# Nanobody mutations against a CDGSH iron-sulfur domain protein

Target, a CDGSH iron-sulfur domain-containing protein from Halobacteria: MARLVRHDATGPRKLEEDDIDSEKGNVAICQCGLAETYPFCDGTHRTTRDERADELYVYETDEDDVRARRVVEDVVCSDE

Starting nanobody, numbered sequentially along the chain: QVQLQESGGGSVQAGGSLTLSCAASGYTDDILSMGWFRQAPGKENEGVAAISSNGYYTTYADSVKGRFTISRDNAKDTVYLRMNSLKPEDTAIYYCASRTFGRELRSLRRYWGQGTQVTVSS

Modelled complex:
């Protein structure tokens, strides 16, 4: 399975001791790339669990659309 | 099926403070996160801050880090944005937004409030 994700950060997010959940002793990191609270998990990954292994997806979660995702059939690139 | 109502906007002098509130109603159990976006005249909509539904994880735009704090009421369909050290460039319409996951349709949705104006004069 694969998905396209937009990242606009150009540097690292550094975690500090206060970012660790003191009750659980861990921090939940987003691995799906879709969390609203990126780089931290908010449960958005649940929408990815039924992705097909051989498809490339894009998730369009903008304000006007109710969409789970789209299958990417082609990527068209231009020179800079 | 989520309704969001903002309050707390207004006019302040540079250096001042405001607190925005956003109350959610409807099917709020499906909410994954809530947050604030803003749009200044002639500019693109910009994410400002977000908080996870359990209240533990927060994130901020770089332009507001250290000045703005998002928080959530423990009883809890309400989030707050405390804005300190306000600058003229913080002038915008501020929108509350939620992200939900509907298990039946297995889809993400975003719901928006109506917007509240914040004006910071120098």
């Amino acid at each position: 399975m694969a998905r396209l994700v937009r990242h606009d950060a150009t540097g690292p997010r550094k975690l500090e001791e206060d970012d660790i959940d003191s009750e659980k002793g861990n921090v939940a990191i987003c691995q799906c790339g879709l969390a609203e609270t990126y780089p931290f998990c908010d449960g958005t990954h649940r929408t990815t669990r039924d992705e097909r292994a051989d498809e490339l997806y894009v998730y369009e979660t903008d304000e006007d659309d109710v969409r789970a995702r789209r299958v990417v059939e082609d990527v068209v690139c231009s020179d800079e | 099926q989520v309704q969001l109502q903002e309050s707390g906007g207004g006019s302040v002098q540079a250096g001042g403070s405001l607190t925005l509130s956003c109350a959610a109603s409807g099917y709020t159990d499906d909410i994954l996160s809530m947050g604030w976006f803003r749009q200044a005249p002639g500019k693109e909509n910009e994410g400002v801050a977000a908080i996870s539904s359990n209240g533990y994880y927060t994130t901020y735009a770089d332009s507001v880090k250290g000045r703005f704090t998002i928080s959530r009421d423990n009883a809890k369909d309400t989030v707050y944005l405390r804005m300190n050290s306000l600058k003229p460039e913080d002038t915008a319409i501020y929108y509350c937004a939620s992200r939900t996951f509907g298990r039946e349709l297995r889809s993400l949705r975003r719901y928006w409030g109506q917007g509240t104006q914040v004006t910071v004069s120098s």

All structures and binding effects here were computed rather than measured, and they may be mistaken.

## R99G and R106P

In the binder's CDR3, Arg99 formed a salt bridge with target Glu36 and hydrogen bonds to Leu34, Thr44 and Thr61. Binder Arg106 paired with target Asp50.

Against the starting design, the first reference, this mutant lost heavily on predicted affinity. No reliable pose emerged. Glycine and proline cannot form salt bridges, and both may have disturbed the loop's shape.

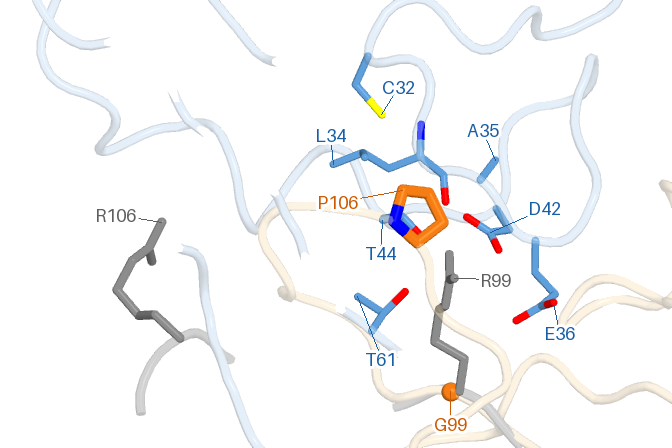
R99G and R106P overlaid on the earlier pose near target Leu34, Glu36 and Thr44, with old side chains gray, new ones orange and target residues blue. Throughout, dashed lines are the polar contacts of just the one model drawn; the discussion ignores those that don't recur across predictions.

## A50Y, S52N and L105N

In CDR2, Ala50 lay against target Glu36, and Ser52 grazed Thr37 and Asp42. Leu105 in CDR3 had no lasting partner.

With these mutations, the predicted hold tightened, making this the reference. Tyr50 stayed against target Glu36, Asn52 settled on Asp42, and the Asn105 backbone bonded to Arg67. Binder Asp30 also gained a salt bridge to target Arg46. The larger CDR2 side chains may have filled the interface better, though none was tested alone.

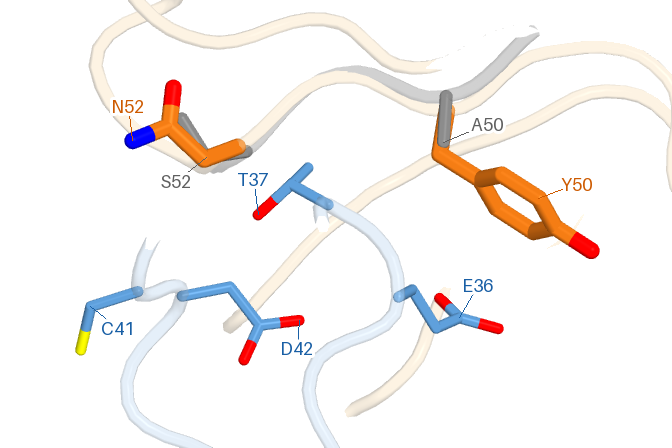
S52N and A50Y beside target Glu36, Thr37 and Asp42.

## S33N, Y56R and R106L

Ser33 in CDR1 hydrogen-bonded to target Glu36 and Asp42. Tyr56 in CDR2 covered target Asp19 to Asp21 and bonded to the nearby backbone, while Arg106 rested on target Asp50.

Predicted affinity improved, and all three mutations were carried forward. Asn33 kept its partners, and Leu106 lay along target Arg49 and Asp50, but Arg56 touched only Asp21. Leucine's packing may have helped, although the contacts did not clearly explain the gain.

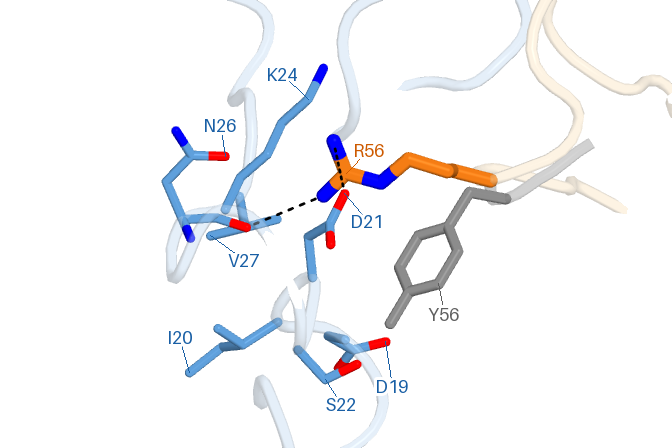
Y56R near target Asp19, Ile20 and Asp21.

## R99Y, F101L and R110H

Within CDR3, Arg99 paired with target Glu36, Phe101 leaned on target Arg46, and Arg110 bridged to target Glu36 and Asp62.

The mutant fell far behind the reference in predicted affinity and could not be placed with confidence. Tyrosine is neutral and histidine mostly so, which probably left this acidic patch without counter-charges.

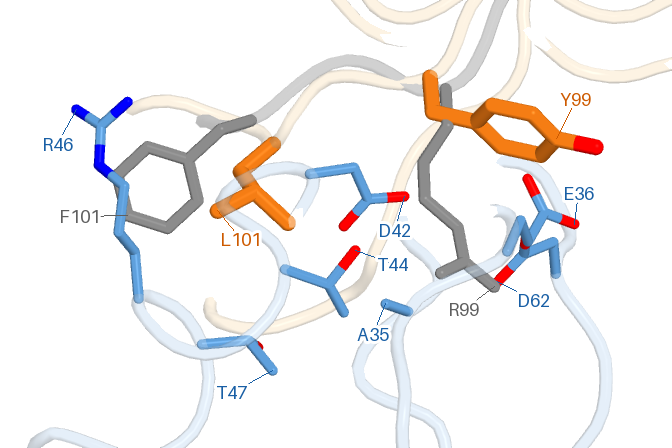
R99Y and F101L overlaid on the earlier pose near target Glu36, Thr44 and Arg46.

## Y57L and S107Y

Tyr57 in CDR2 sat against target Val27, Ala28 and Phe40, bonding to the Ala28 backbone. Ser107 in CDR3 only brushed target Thr47, Asp65 and Arg67.

The expected hold loosened greatly, and the binding position became uncertain. Leucine lacks both the ring and the hydroxyl that seemed to suit this hydrophobic patch, and Tyr107 may have been too bulky.

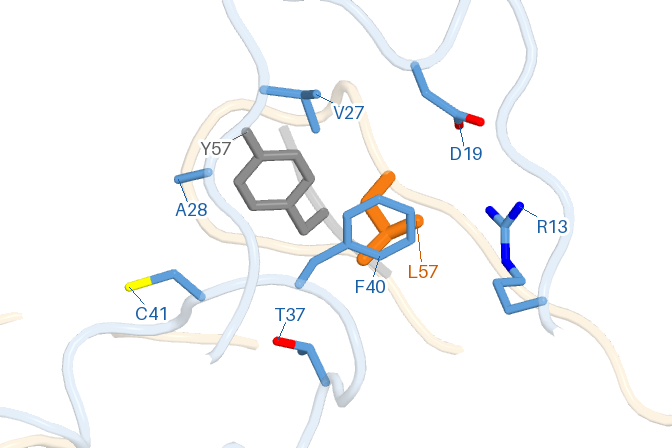
Y57L beside target Val27, Ala28 and Phe40.

## N52L, R103Q and L108T

Asn52 touched target Asp42. In CDR3, Arg103 sat near the like-charged target Arg46, and Leu108 rested on the target's helical Thr44 and Thr47.

Predicted affinity diminished relative to the reference. Leu52 touched target Thr37 and Asp42, and Gln103 had no steady partner. Thr108 left the helix for a backbone bond with target Arg67, while binder Arg99 lost its bonds to target Leu34 and Thr44. These losses apparently outweighed any relief of charge repulsion.

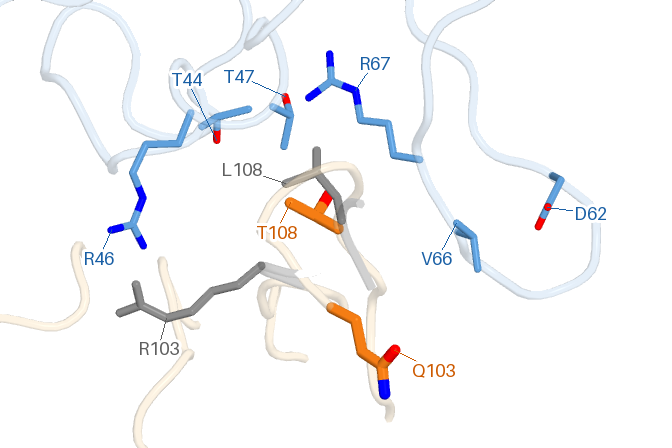
L108T and R103Q near target Thr44, Arg46, Thr47 and Arg67.

## T59S, N105D and R109G

Thr59 in CDR2 lay on target Thr37 and bonded to the backbone of Thr37 and Tyr38. The Asn105 backbone bonded to target Arg67, and Arg109 in CDR3 touched target Asp65.

The reference beat this mutant by a wide predicted margin, and no convincing complex formed. Adding an acid and removing a base plausibly suited the acidic target poorly, and serine gave up threonine's methyl group.

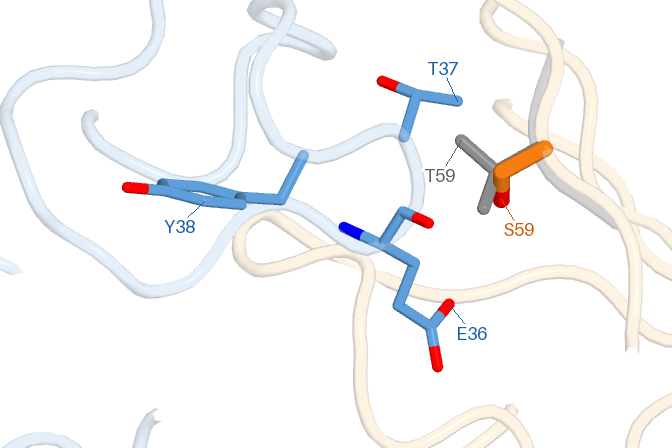
T59S overlaid on the earlier pose beside target Glu36, Thr37 and Tyr38.

## R56Y and L108V

Arg56 contacted only target Asp21, and Leu108 lay on target Thr44 and Thr47.

With this pair, the modelled hold tightened, and the mutant became the reference. The restored Tyr56 again covered target Asp19 to Asp21 and bonded to the backbone of Asp18 and Ile20. Val108 kept the helix contacts and added packing and backbone pairing with target Val66. Binder Arg110 gained bonds to the backbone of target Thr61, Glu63 and Asp64. Compact valine may have let CDR3 lie closer to that loop, though tyrosine could share the credit.

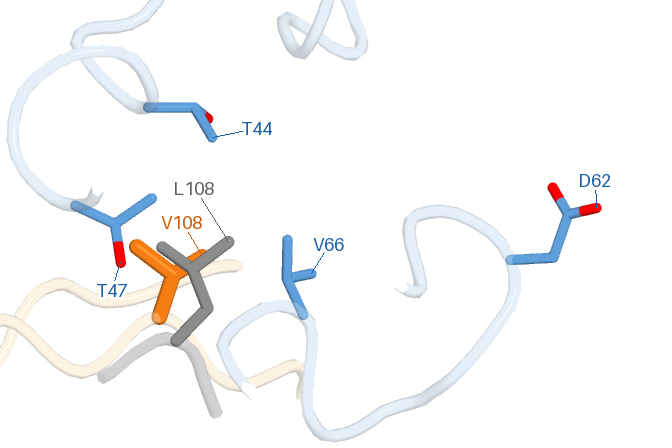
L108V among target Thr44, Thr47 and Val66.

## Y56N, T59S and F101R

Tyr56 engaged target Asp18 to Asp21, Thr59 held target Thr37 and Tyr38, and Phe101 lay against target Arg46.

Computed affinity dropped sharply, with no dependable pose. Asparagine may have been too short to span its loop, and Arg101 would have faced another positive charge.

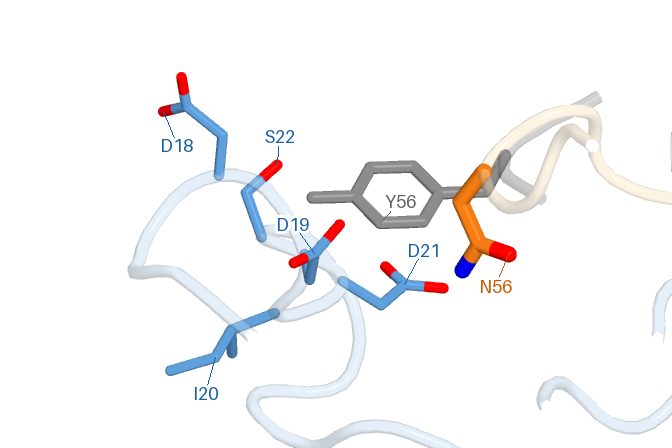
Y56N overlaid on the earlier pose along target Asp18 to Ser22.

## L32I, R103K and R110N

Leu32 in CDR1 rested on target Gly43 and Thr44, and Arg103 remained near target Arg46. Arg110 bridged to target Glu36 and Asp64 and bonded to the adjoining backbone.

This mutant lost badly on predicted affinity, and its placement was unresolved. Short, neutral Asn110 was a likely cause, since it could not reproduce arginine's network, although the other mutations may have contributed.

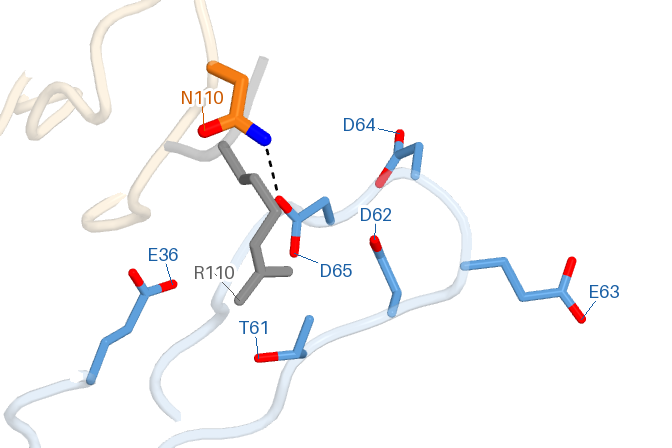
R110N near target Glu36 and Thr61 to Asp65.

## R99Y, F101Y and V108L

Arg99 now paired with both target Glu36 and Asp42. Phe101 touched target Arg46, and Val108 fitted against target Thr44, Thr47 and Val66.

The predicted grip became much weaker, again without a trustworthy pose. Leu108 had been tolerated in earlier references, so the lost charge at position 99 was the stronger suspect.

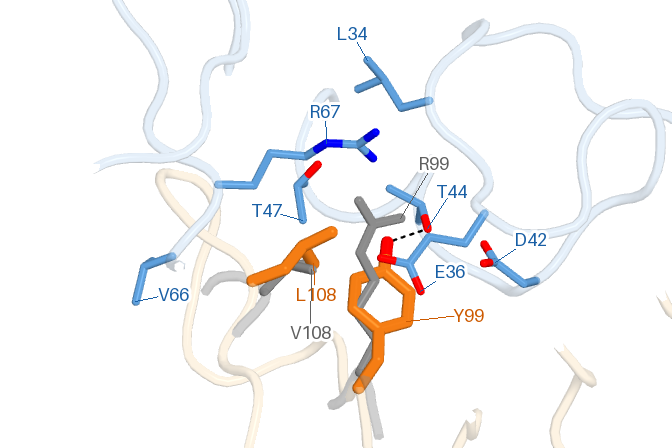
R99Y and V108L near target Glu36, Asp42, Thr44 and Val66.

## Y50R, Y56I and R109I

Tyr50 lay on target Glu36, Tyr56 bonded to the backbone of target Asp18 and Ile20, and Arg109 paired with target Asp65.

Expected affinity fell far below the reference, and no clear binding mode appeared. Isoleucine could preserve neither tyrosine's hydrogen bonding nor arginine's salt bridge. Arg50 may also have crowded the binder arginines already at target Glu36.

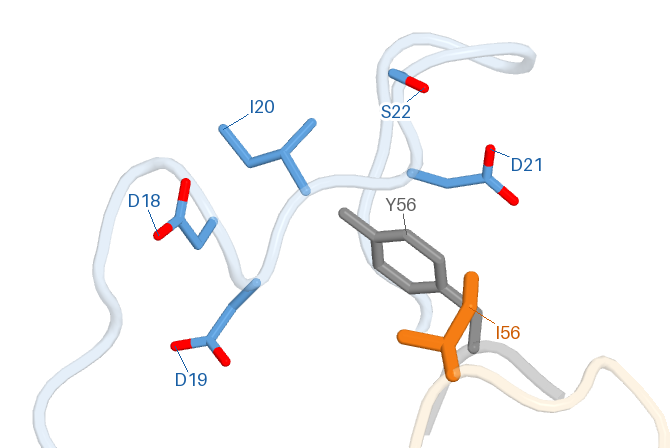
Y56I along target Asp18 to Ser22.

## L106R, V108L and R110K

Leu106 touched target Asp50 and bonded through its backbone to Thr47 and Arg67. Val108 paired with target Val66, and Arg110 linked target Glu36 to the Thr61 to Asp64 loop.

Against the reference, the mutant was a distant second in predicted affinity. Arg106 lost the bond to target Arg67, and the Leu108 backbone paired with that residue instead of Val66. Lys110 kept target Glu36 but lost Thr61, Glu63 and Asp64, pairing its backbone with Asp65. CDR3 seemed to have slipped along the target, perhaps because lysine offers fewer hydrogen bonds than arginine.

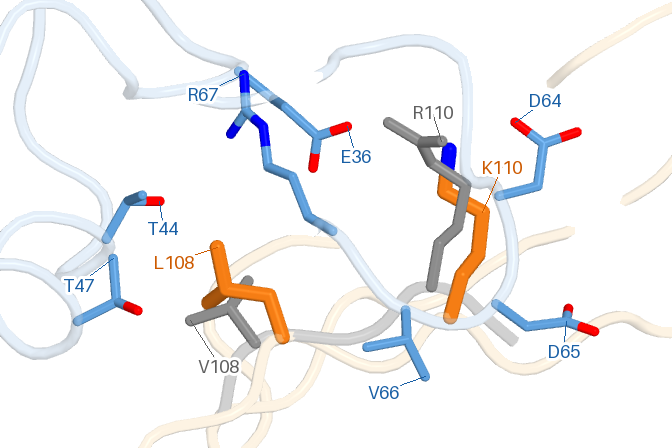
V108L and R110K near target Glu36, Asp64, Val66 and Arg67.

## L32T and T59N

Leu32 covered target Gly43 and Thr44, while Thr59 bonded to the backbone of target Thr37 and Tyr38.

With both mutations, the computed hold slackened considerably. Thr32 only skimmed the target, and Asn59 bonded to the backbone of target Glu36 and Tyr38. Binder Asp30 lost its salt bridge to target Arg46. Threonine was probably too small to keep CDR1 seated, though Asn59 may also have shifted the fit.

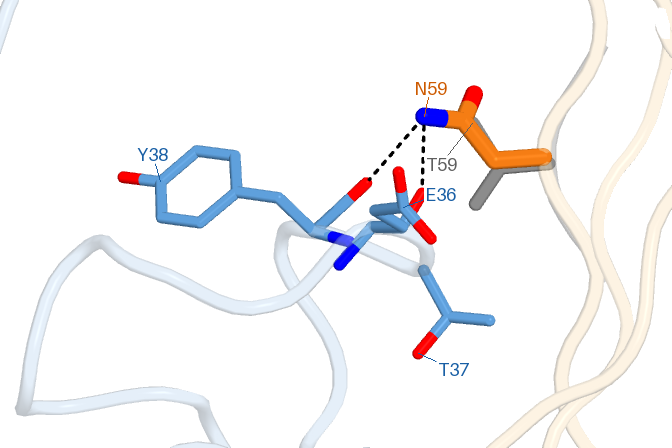
T59N beside target Glu36, Thr37 and Tyr38.

## N33S, Y50A and F101Y

Asn33 bonded to target Glu36 and Asp42, Tyr50 lay against target Glu36, and Phe101 touched target Arg46.

Predicted affinity was greatly diminished. Ser33 kept target Glu36 but lost Asp42, Ala50 still touched Glu36, and Tyr101 reached Arg46 and Thr47. Binder Asp30 lost its salt bridge and Thr59 its hydrogen bonds. The smaller residues may have supported neighbouring contacts less well, but Tyr101 could also have been responsible.

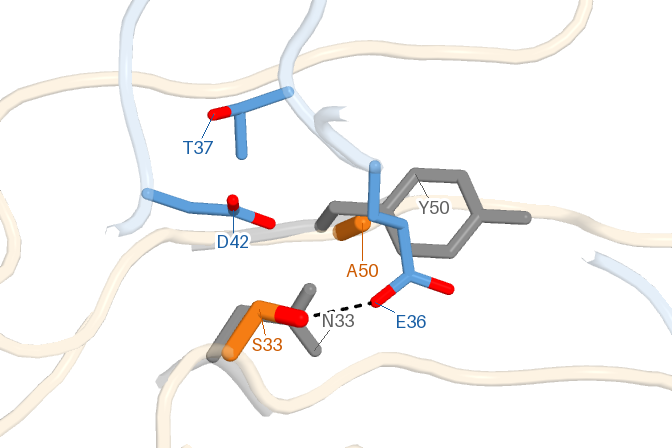
N33S and Y50A near target Glu36, Thr37 and Asp42.

## L32F, Y57L and L106R

Leu32 sat on target Gly43 and Thr44, Tyr57 on target Val27, Ala28 and Phe40, and Leu106 on target Asp50.

The mutant trailed the reference badly in predicted affinity and found no credible pose. Arg106 had been compatible with a pose before, which pointed toward the loss of Tyr57 or an oversized Phe32.

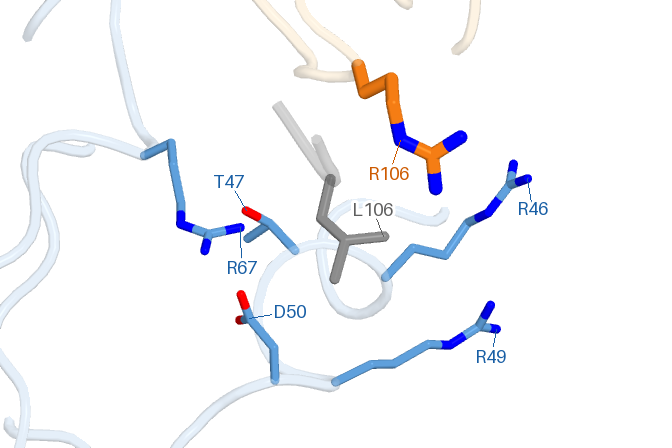
L106R overlaid on the earlier pose near target Thr47, Arg49 and Asp50.

## What this target wants from a binder

The best design carried S33N, A50Y, S52N, L105N, R106L and L108V: QVQLQESGGGSVQAGGSLTLSCAASGYTDDILNMGWFRQAPGKENEGVAYINSNGYYTTYADSVKGRFTISRDNAKDTVYLRMNSLKPEDTAIYYCASRTFGRENLSVRRYWGQGTQVTVSS

Its predicted binding was far better than the starting nanobody's, with moderate confidence in the interface.

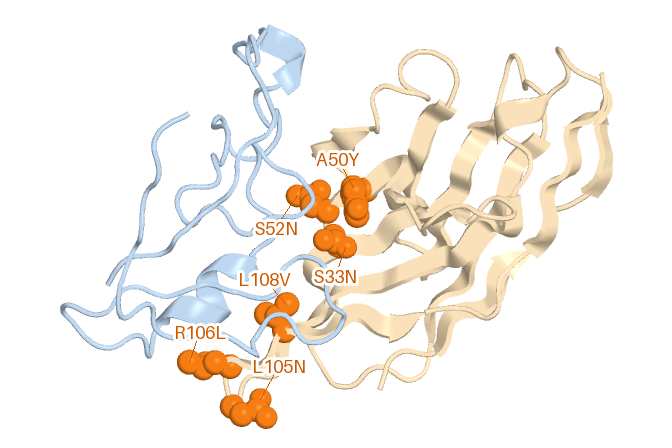
The final complex, with the target pale blue, the binder pale orange and side chains that differ from the start as orange spheres.

Because mutations always came in groups, individual preferences remain inferences. The predictions favored arginine at binder positions 99 and 110, combining charge and hydrogen bonding around target Glu36, Asp42 and Asp64, with Arg109 meeting target Asp65. They favored tyrosine at 56 and 57 for ring packing and bonds to the target backbone. Moderately sized hydrophobic residues at 32, 106 and 108 suited the target surface from Gly43 to Asp50. Binder Asn33, Tyr50, Asn52 and Thr59 complemented the target's Glu36 to Asp42 loop, while Asp30 and Phe101 met target Arg46.

The predictions disfavored combinations that replaced Arg99, Arg109 or Arg110, even with lysine at 110. They also disfavored those that put small or aliphatic residues in place of Tyr56 or Tyr57, or altered Leu32, Thr59 or Phe101.